Side chains at the interface of a minibinder and the amidase AmpD

The target was AmpD, a 1,6-anhydro-N-acetylmuramyl-L-alanine amidase from Gammaproteobacteria: MLISNHILDSAKLVRSPNYSERINDYDIRLIVIHCISLPPKIYGNSYIEDFFCNKLNTNDHEYFREIKDLRVSSHVLIKRSGEIIQFVPFNKKAWHAGLSSFKNEENCNEFSIGIELEGYHTEKYTNNQYESLVEVSKALINNYRDLNKDNIVGHSDISPERKEDPGKYFEWSYYLERL

The starting binder, our first reference, had 94 residues: MSRLANLSPAERREFRRIRARILRAARRRLRRVAASGLSPAERRVLRRLRRVLTPMELASVVNADAEKLVQIIEKHPRERRLLLKIFALSGPRR

Backbone model:
């Protein structure tokens, strides 16, 4: 898997409007692992893509009425099947980290890549998701000189107490050993 | 990187520093939203909410994930409209 013009060559591209310019577009030195499911714990639909593109239909679930005005995105989503979807070019700022801190720097969106795993923080992830995550992470490390396996964290690491993802069932050792 | 359940003393100090920084940033953001985006009546409701929400719950409102916001709304259904308004005014964050 290769990166060309900040886009994965083998990912499905679903362009999100929820992005902004980085102050320094080559300052990419952190990968943040997230999880998401819409509704919570429900998988295999297209609601996450709709959400990141401001297309969520509030008639489909009451939960969506509460979140319809949120403007969020990640760079990449990895579905339970291992399907890889990219929403934002890596040189642009996706809106994924929120209030966060890494090595005494706030606003982690500014210097990070957000990868969402379809899932929930109290549940395991699929083998196909780990395979795709390894593939995406290798492509990122090979393409961006300030990335390596020592600067990959969970959302809960940069926003403790506020955020719980990817949760205790995410197999960090398994993932990192394969990079 | 392994994510072990036990934190060393050094790790606990780092956790507390990150937490404090997040809470300060949340307080700044809430102040801006209240000053520029809320009516006097809405500010009075916010003052009541600040007495019953934890500092981290307030941080979750100004830049929370969707699930945390819904959980807070479920606990405080009368303040749903204000909570959603504060979240919307806080900007495009997660």
């Amino acid at each position: 898997m290769l990166i060309s013009n900040h886009i994965l060559d083998s990912a499905k591209l679903v362009r999100s409007p929820n992005y902004s310019e980085r102050i320094n577009d080559y300052d990419i030195r952190l990968i943040v692992i997230h999880c998401i499911s819409l509704p919570p714990k429900i998988y295999g639909n297209s609601y996450i893509e709709d959400f990141f593109c401001n297309k969520l239909n509030t008639n489909d679930h009451e939960y969506f009425r509460e979140i319809k005005d949120l403007r969020v995105s990640s760079h990449v989503l990895i579905k339970r099947s291992g399907e890889i979807i990219q929403f934002v070019p890596f040189n642009k700022k996706a809106w994924h980290a929120g209030l966060s801190s890494f090595k005494n720097e706030e606003n982690c969106n500014e210097f990070s890549i957000g990868i969402e795993l379809e899932g929930y923080h109290t549940e395991k992830y699929t083998n196909n998701q780990y395979e795709s995550l390894v593939e995406v992470s290798k492509a990122l490390i090979n393409n961006y000189r300030d990335l390596n396996k020592d600067n990959i964290v969970g959302h809960s690491d940069i926003s403790p107490e506020r955020k719980e993802d990817p949760g205790k069932y995410f197999e960090w050792s398994y993932y990192l050993e394969r990079l | 990187m392994s994510r072990l359940a036990n934190l060393s003393p050094a790790e606990r100090r780092e956790f507390r520093r990150i937490r404090a920084r997040i809470l300060r940033a949340a307080r700044r953001r809430l102040r801006r939203v209240a000053a520029s985006g809320l009516s006097p009546a809405e500010r009075r409701v916010l003052r009541r909410l600040r007495r019953v929400l934890t500092p981290m719950e307030l941080a979750s409102v100004v830049n929370a994930d969707a699930e945390k916001l819904v959980q807070i709304i479920e606990k405080h259904p009368r303040e749903r409209r204000l909570l959603l308004k504060i979240f919307a005014l806080s900007g495009p964050r997660r």

Every structure and binding effect here was computed, and none was measured.

The site consisted largely of loops. The binder's first helix lay across the target's Leu99 and Pro160, with arginines reaching the acidic Glu106 and Glu161. Its fourth and fifth helices met the target's Tyr63, Glu66, Ile67 and Leu70. Each step mutated the reference, the best design up to that point.

Step 1. By the model's reckoning, Arg94Ser bound about as well as the reference, which stayed. The binder's last residue had rested against the target's Trp95, whereas serine only grazed Lys93, Asn107 and nearby residues. The binder's Arg93 took over at Trp95, which may have covered the loss.

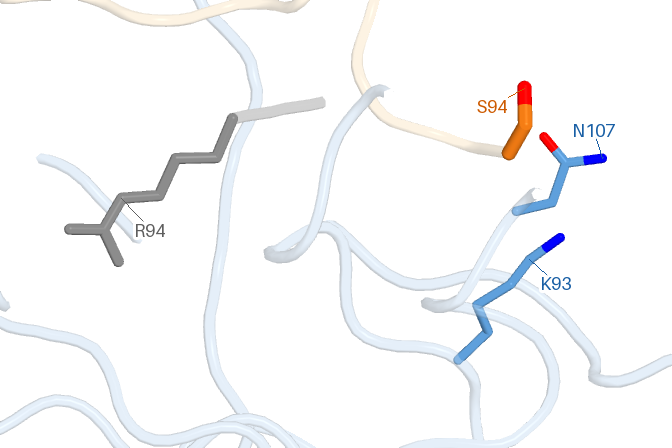
Arg94Ser near the target's Lys93 and Asn107, with the old binder laid onto the new pose, the old side chain gray, the new one orange and target residues blue. Each close-up shows one of several predicted models, with close polar atoms joined by dashes; the text follows the consensus of the predictions, so the two can differ.

Step 2. As for Arg3Lys, predicted binding ended up about where it had been, and the reference stood. Arginine in this N-terminal loop had formed a salt bridge with the target's Asp157. Lysine kept the charge but found no lasting partner, so that bridge seemed dispensable.

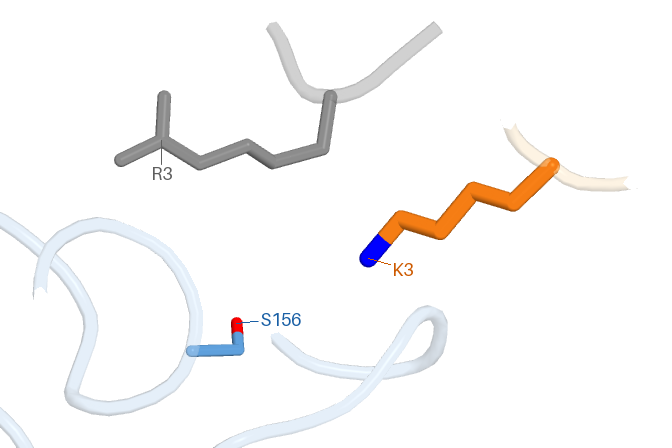
Arg3Lys near the target's Ser156, with the old binder laid onto the new pose.

Step 3. With Arg21Tyr/Met56Asn made, the binder was predicted to bind far worse, and the pair was dropped. Arg21, in helix 1, had hydrogen-bonded to the target's Ser101 and Asn104, while Met56, in helix 3, lay against Glu161 and Arg162. The variant could not be placed reliably. A rigid ring may have lacked arginine's reach, or asparagine the nonpolar surface of methionine, but neither mutation was tested alone.

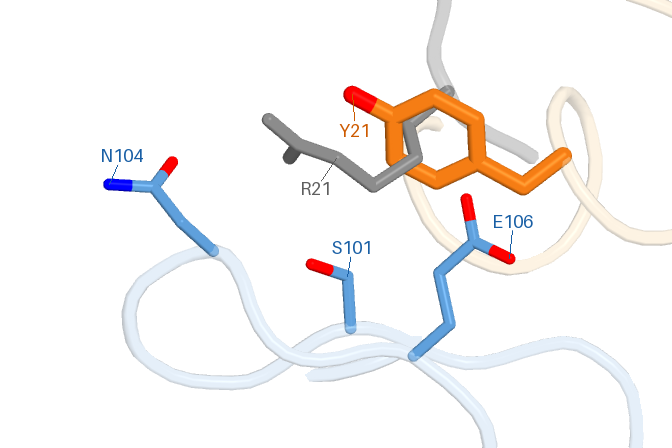
Arg21Tyr laid onto the earlier pose, beside the target's Ser101, Asn104 and Glu106.

Step 4. One would have expected Met56Tyr to bind about as tightly as the reference, and methionine stayed. Tyrosine gave up the target's Arg162 but still leaned on Glu161 and added a hydrogen bond to it, apparently an even trade.

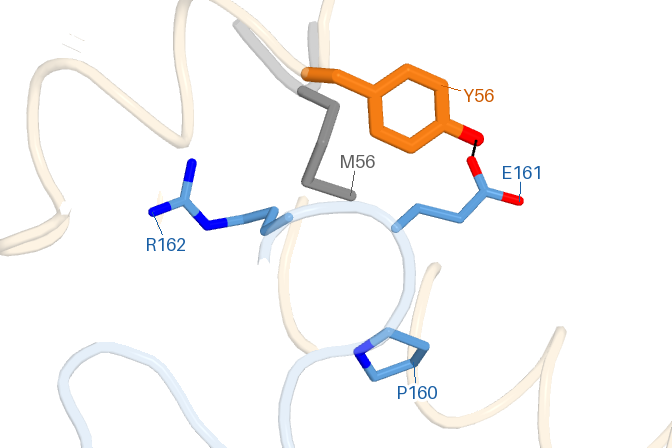
Met56Tyr beside the target's Pro160, Glu161 and Arg162.

Step 5. The model judged Ile22Tyr a far weaker binder, and it was set aside. Isoleucine in helix 1 had nestled among the target's Leu99, Ser100 and Ser159. No dependable pose emerged with tyrosine, whose ring was probably too large for the space between those loops.

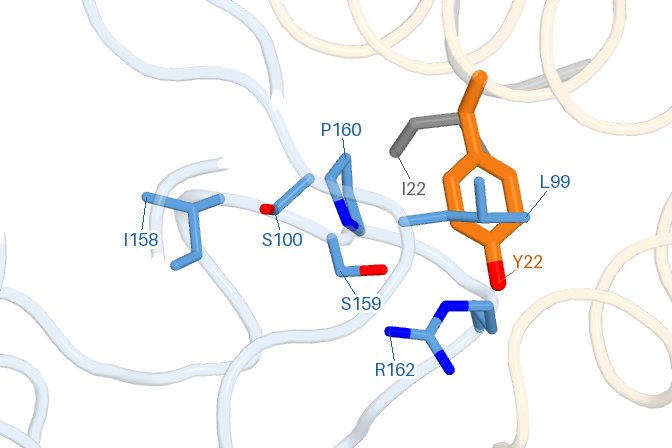
Ile22Tyr laid onto the earlier pose, among target residues including Leu99, Ser100, Ser159 and Pro160.

Step 6. As for Leu84Arg, the binder ended up with better predicted binding and became the reference. Leucine in helix 5 had offered only a nonpolar surface to the target's Glu66. Arginine formed a salt bridge with that glutamate and a hydrogen bond to the backbone of the target's Arg65, plausibly a better match for such a polar patch.

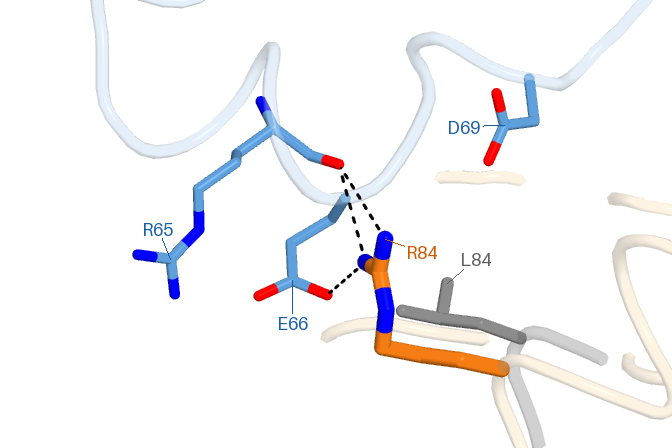
Leu84Arg beside the target's Arg65, Glu66 and Asp69.

Step 7. Once Arg84Ile was made, modelled binding was worse, so arginine stayed. The short, uncharged isoleucine lost both polar bonds and scarcely reached the target's Glu66. Elsewhere, the binder's Arg17 lost a hydrogen bond to the target's Asn104. Arginine had now outranked two aliphatic residues here, suggesting that charge and reach mattered.

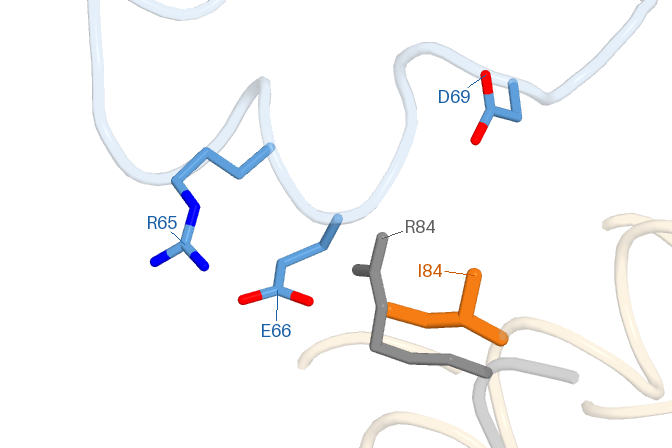
Arg84Ile beside the target's Arg65, Glu66 and Asp69.

Step 8. Ala64Gly was expected to bind more tightly, and it was carried forward. Alanine, in the loop between helices 3 and 4, had pressed on the target's Leu70, which glycine merely brushed. The binder's Pro92 and Arg94 picked up the target's Arg71 and Val72, while its Arg80 lost a salt bridge to Glu66. These contacts did not clearly explain the gain; perhaps glycine let the turn relax.

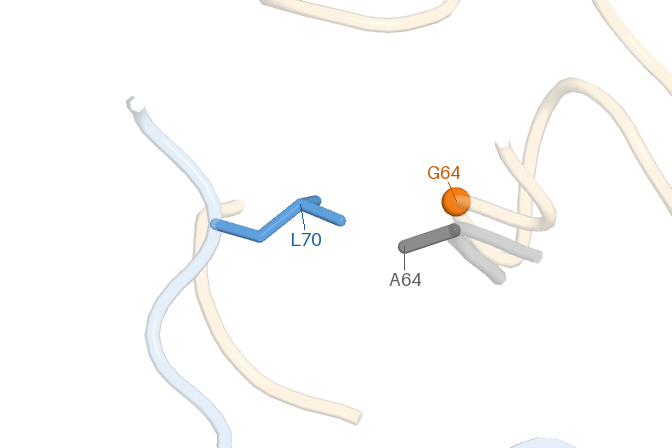
Ala64Gly beside the target's Leu70.

Step 9. By the model's reckoning, Arg19His/Arg94Tyr was a far weaker binder, and it was not kept. In helix 1, histidine replaced a salt bridge to the target's Glu161 with a hydrogen bond. At the tail, tyrosine lay against the target's Asn107 instead of Val72, retaining a backbone hydrogen bond to Asn109. Since position 94 had tolerated serine, the lost bridge was the likelier cause, though tyrosine could not be cleared.

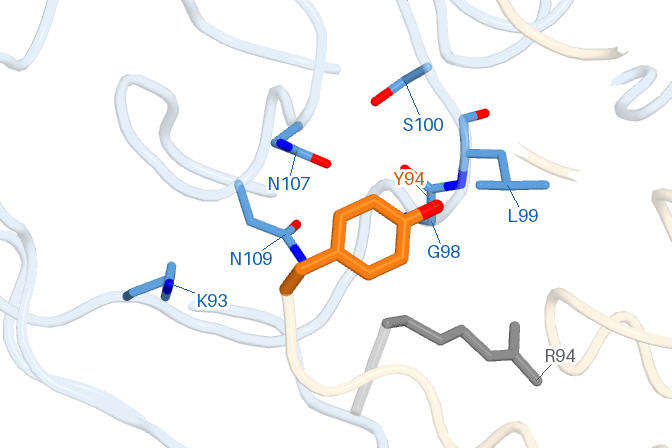
Arg94Tyr near target residues including Lys93, Asn107 and Asn109, with the old binder laid onto the new pose.

Step 10. As for Asp65Thr/Arg93Ala, computed binding ended up far worse, leaving the reference unchanged. Threonine, in the loop before helix 4, touched the target's Lys163 but gave up aspartate's salt bridge to Arg162. In the tail, alanine exchanged contact with the target's Trp95 for a backbone hydrogen bond to Asn109. The binder's Asn63 also lost its hydrogen bond to the target's Leu99. Any of these losses could have contributed.

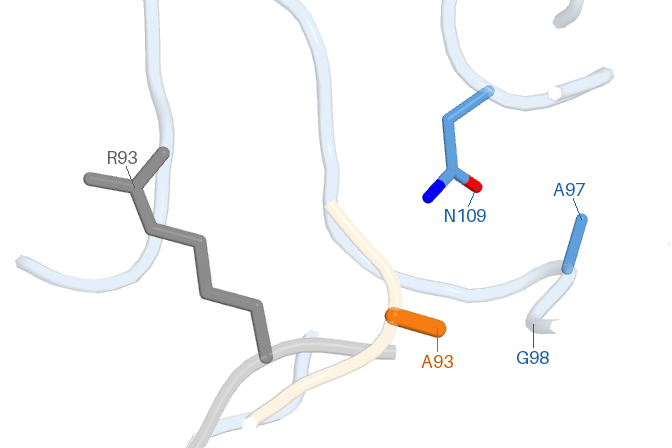
Arg93Ala near the target's Ala97, Gly98 and Asn109, with the old binder laid onto the new pose.

Step 11. With Asp65Glu made, the binder was predicted to bind far worse, and aspartate stayed. Glutamate kept the salt bridge to the target's Arg162 and added one to Lys163, so the contacts did not account for the result. The extra methylene may have strained a closely fitted loop.

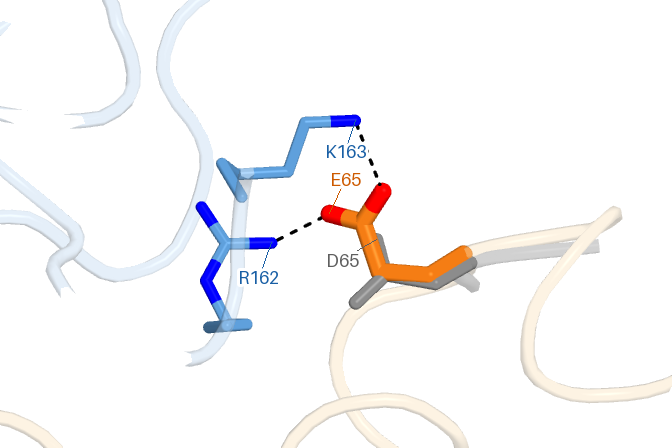
Asp65Glu beside the target's Arg162 and Lys163.

Step 12. One would have expected Arg28Pro/Met56Leu to bind far more weakly, and it was discarded. Arg28 had paired with the target's Glu106, and Met56 had covered Glu161 and Arg162; the variant's placement was uncertain. Proline removed a charge and probably disrupted helix 1. Because position 56 had accepted tyrosine, suspicion fell mainly on proline, although leucine was never tried separately.

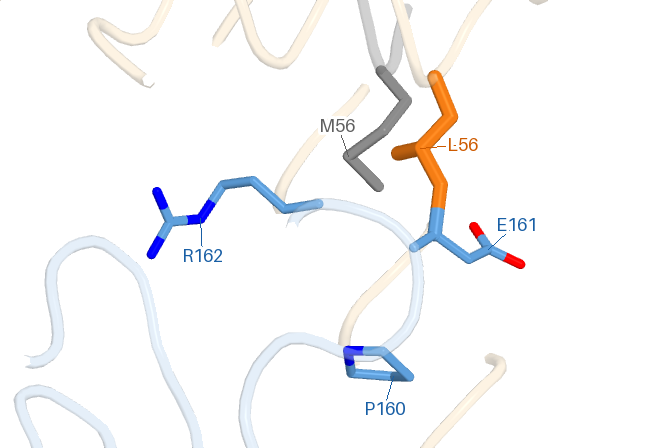
Met56Leu beside the target's Pro160, Glu161 and Arg162.

Step 13. The model rated Asn63Val a far weaker binder, so the reference held. Asparagine, at the end of helix 3, had sat against the target's Leu99 and Arg162 and hydrogen-bonded to the Leu99 backbone. Valine gave no trustworthy pose, perhaps because its branched, nonpolar side chain could not supply that bond.

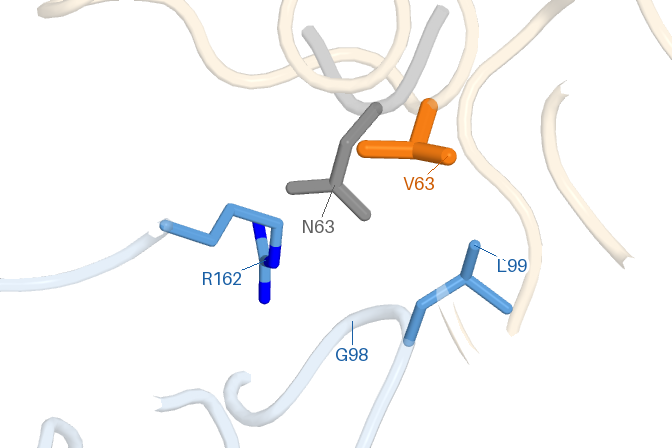
Asn63Val beside the target's Gly98, Leu99 and Arg162.

Step 14. As for Ser60Asn/Phe87Tyr, predicted binding ended up worse, and neither mutation was kept. Asparagine in helix 3 pressed on the target's Arg162, which serine had only skimmed, and the binder's Asp65 shifted toward Lys163. Tyrosine in helix 5 lay on the target's Leu70, as phenylalanine had. Crowding near Arg162 or a poorly accommodated hydroxyl could have been responsible.

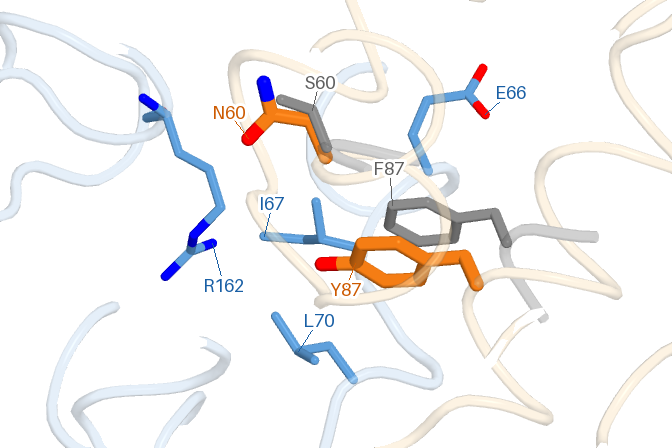
Ser60Asn/Phe87Tyr with the target's Glu66, Ile67, Leu70 and Arg162.

Step 15. When Phe15Arg/Phe87Ala was made, the binder was computed to bind far better and became the reference. Arginine in helix 1 preserved phenylalanine's contact with the target's Pro160 and added a salt bridge to Asp157. Alanine nearly let go of the target's Leu70, but the binder's Ile73 and Arg80 engaged Glu66, and its Arg84 renewed the hydrogen bond to the Arg65 backbone. The new charge, a closer seating of helix 5, or both may have helped.

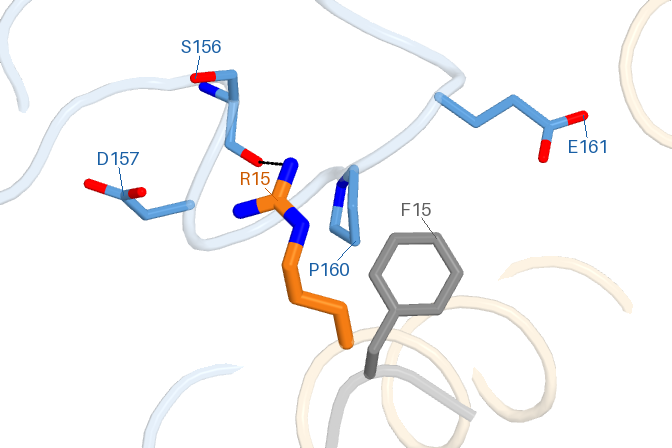
Phe15Arg beside the target's Ser156, Asp157, Pro160 and Glu161.

The best design overall carried Phe15Arg/Ala64Gly/Leu84Arg/Phe87Ala and was predicted to bind far better than the start, with a confidently modelled interface: MSRLANLSPAERRERRRIRARILRAARRRLRRVAASGLSPAERRVLRRLRRVLTPMELASVVNGDAEKLVQIIEKHPRERRLLRKIAALSGPRR

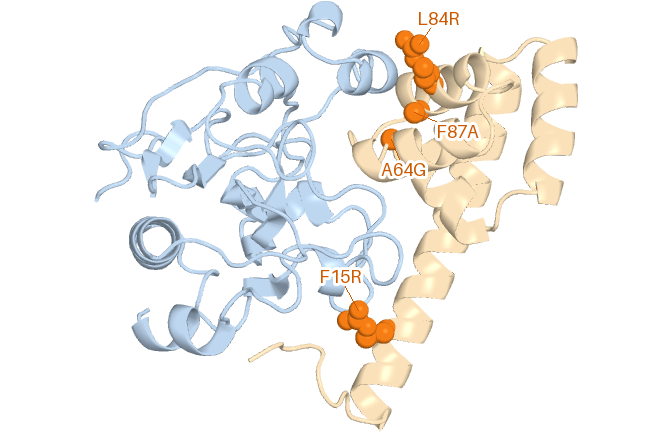
The whole final complex, with the target pale blue, the binder pale orange and the side chains that differ from the start as orange spheres.

So what did this target want? The predictions favored binder arginines facing its acidic residues: position 84 at Glu66 and, on the evidence of paired mutations only, 15 at Asp157, 19 at Glu161, and 21 and 28 at Glu106. Between the target's loops they favored an exact fit, with isoleucine at 22, a hydrogen-bonding asparagine at 63 and a short aspartate at 65. Near the target's Leu70 they favored small residues, glycine at 64 and, alongside Arg15, alanine at 87.

Binder positions 3, 56 and 94 each tolerated a substitution. The changes to avoid, by these predictions, were a bulky ring at 22, aliphatic side chains at 63 or 84, a longer acid at 65 and probably proline within helix 1.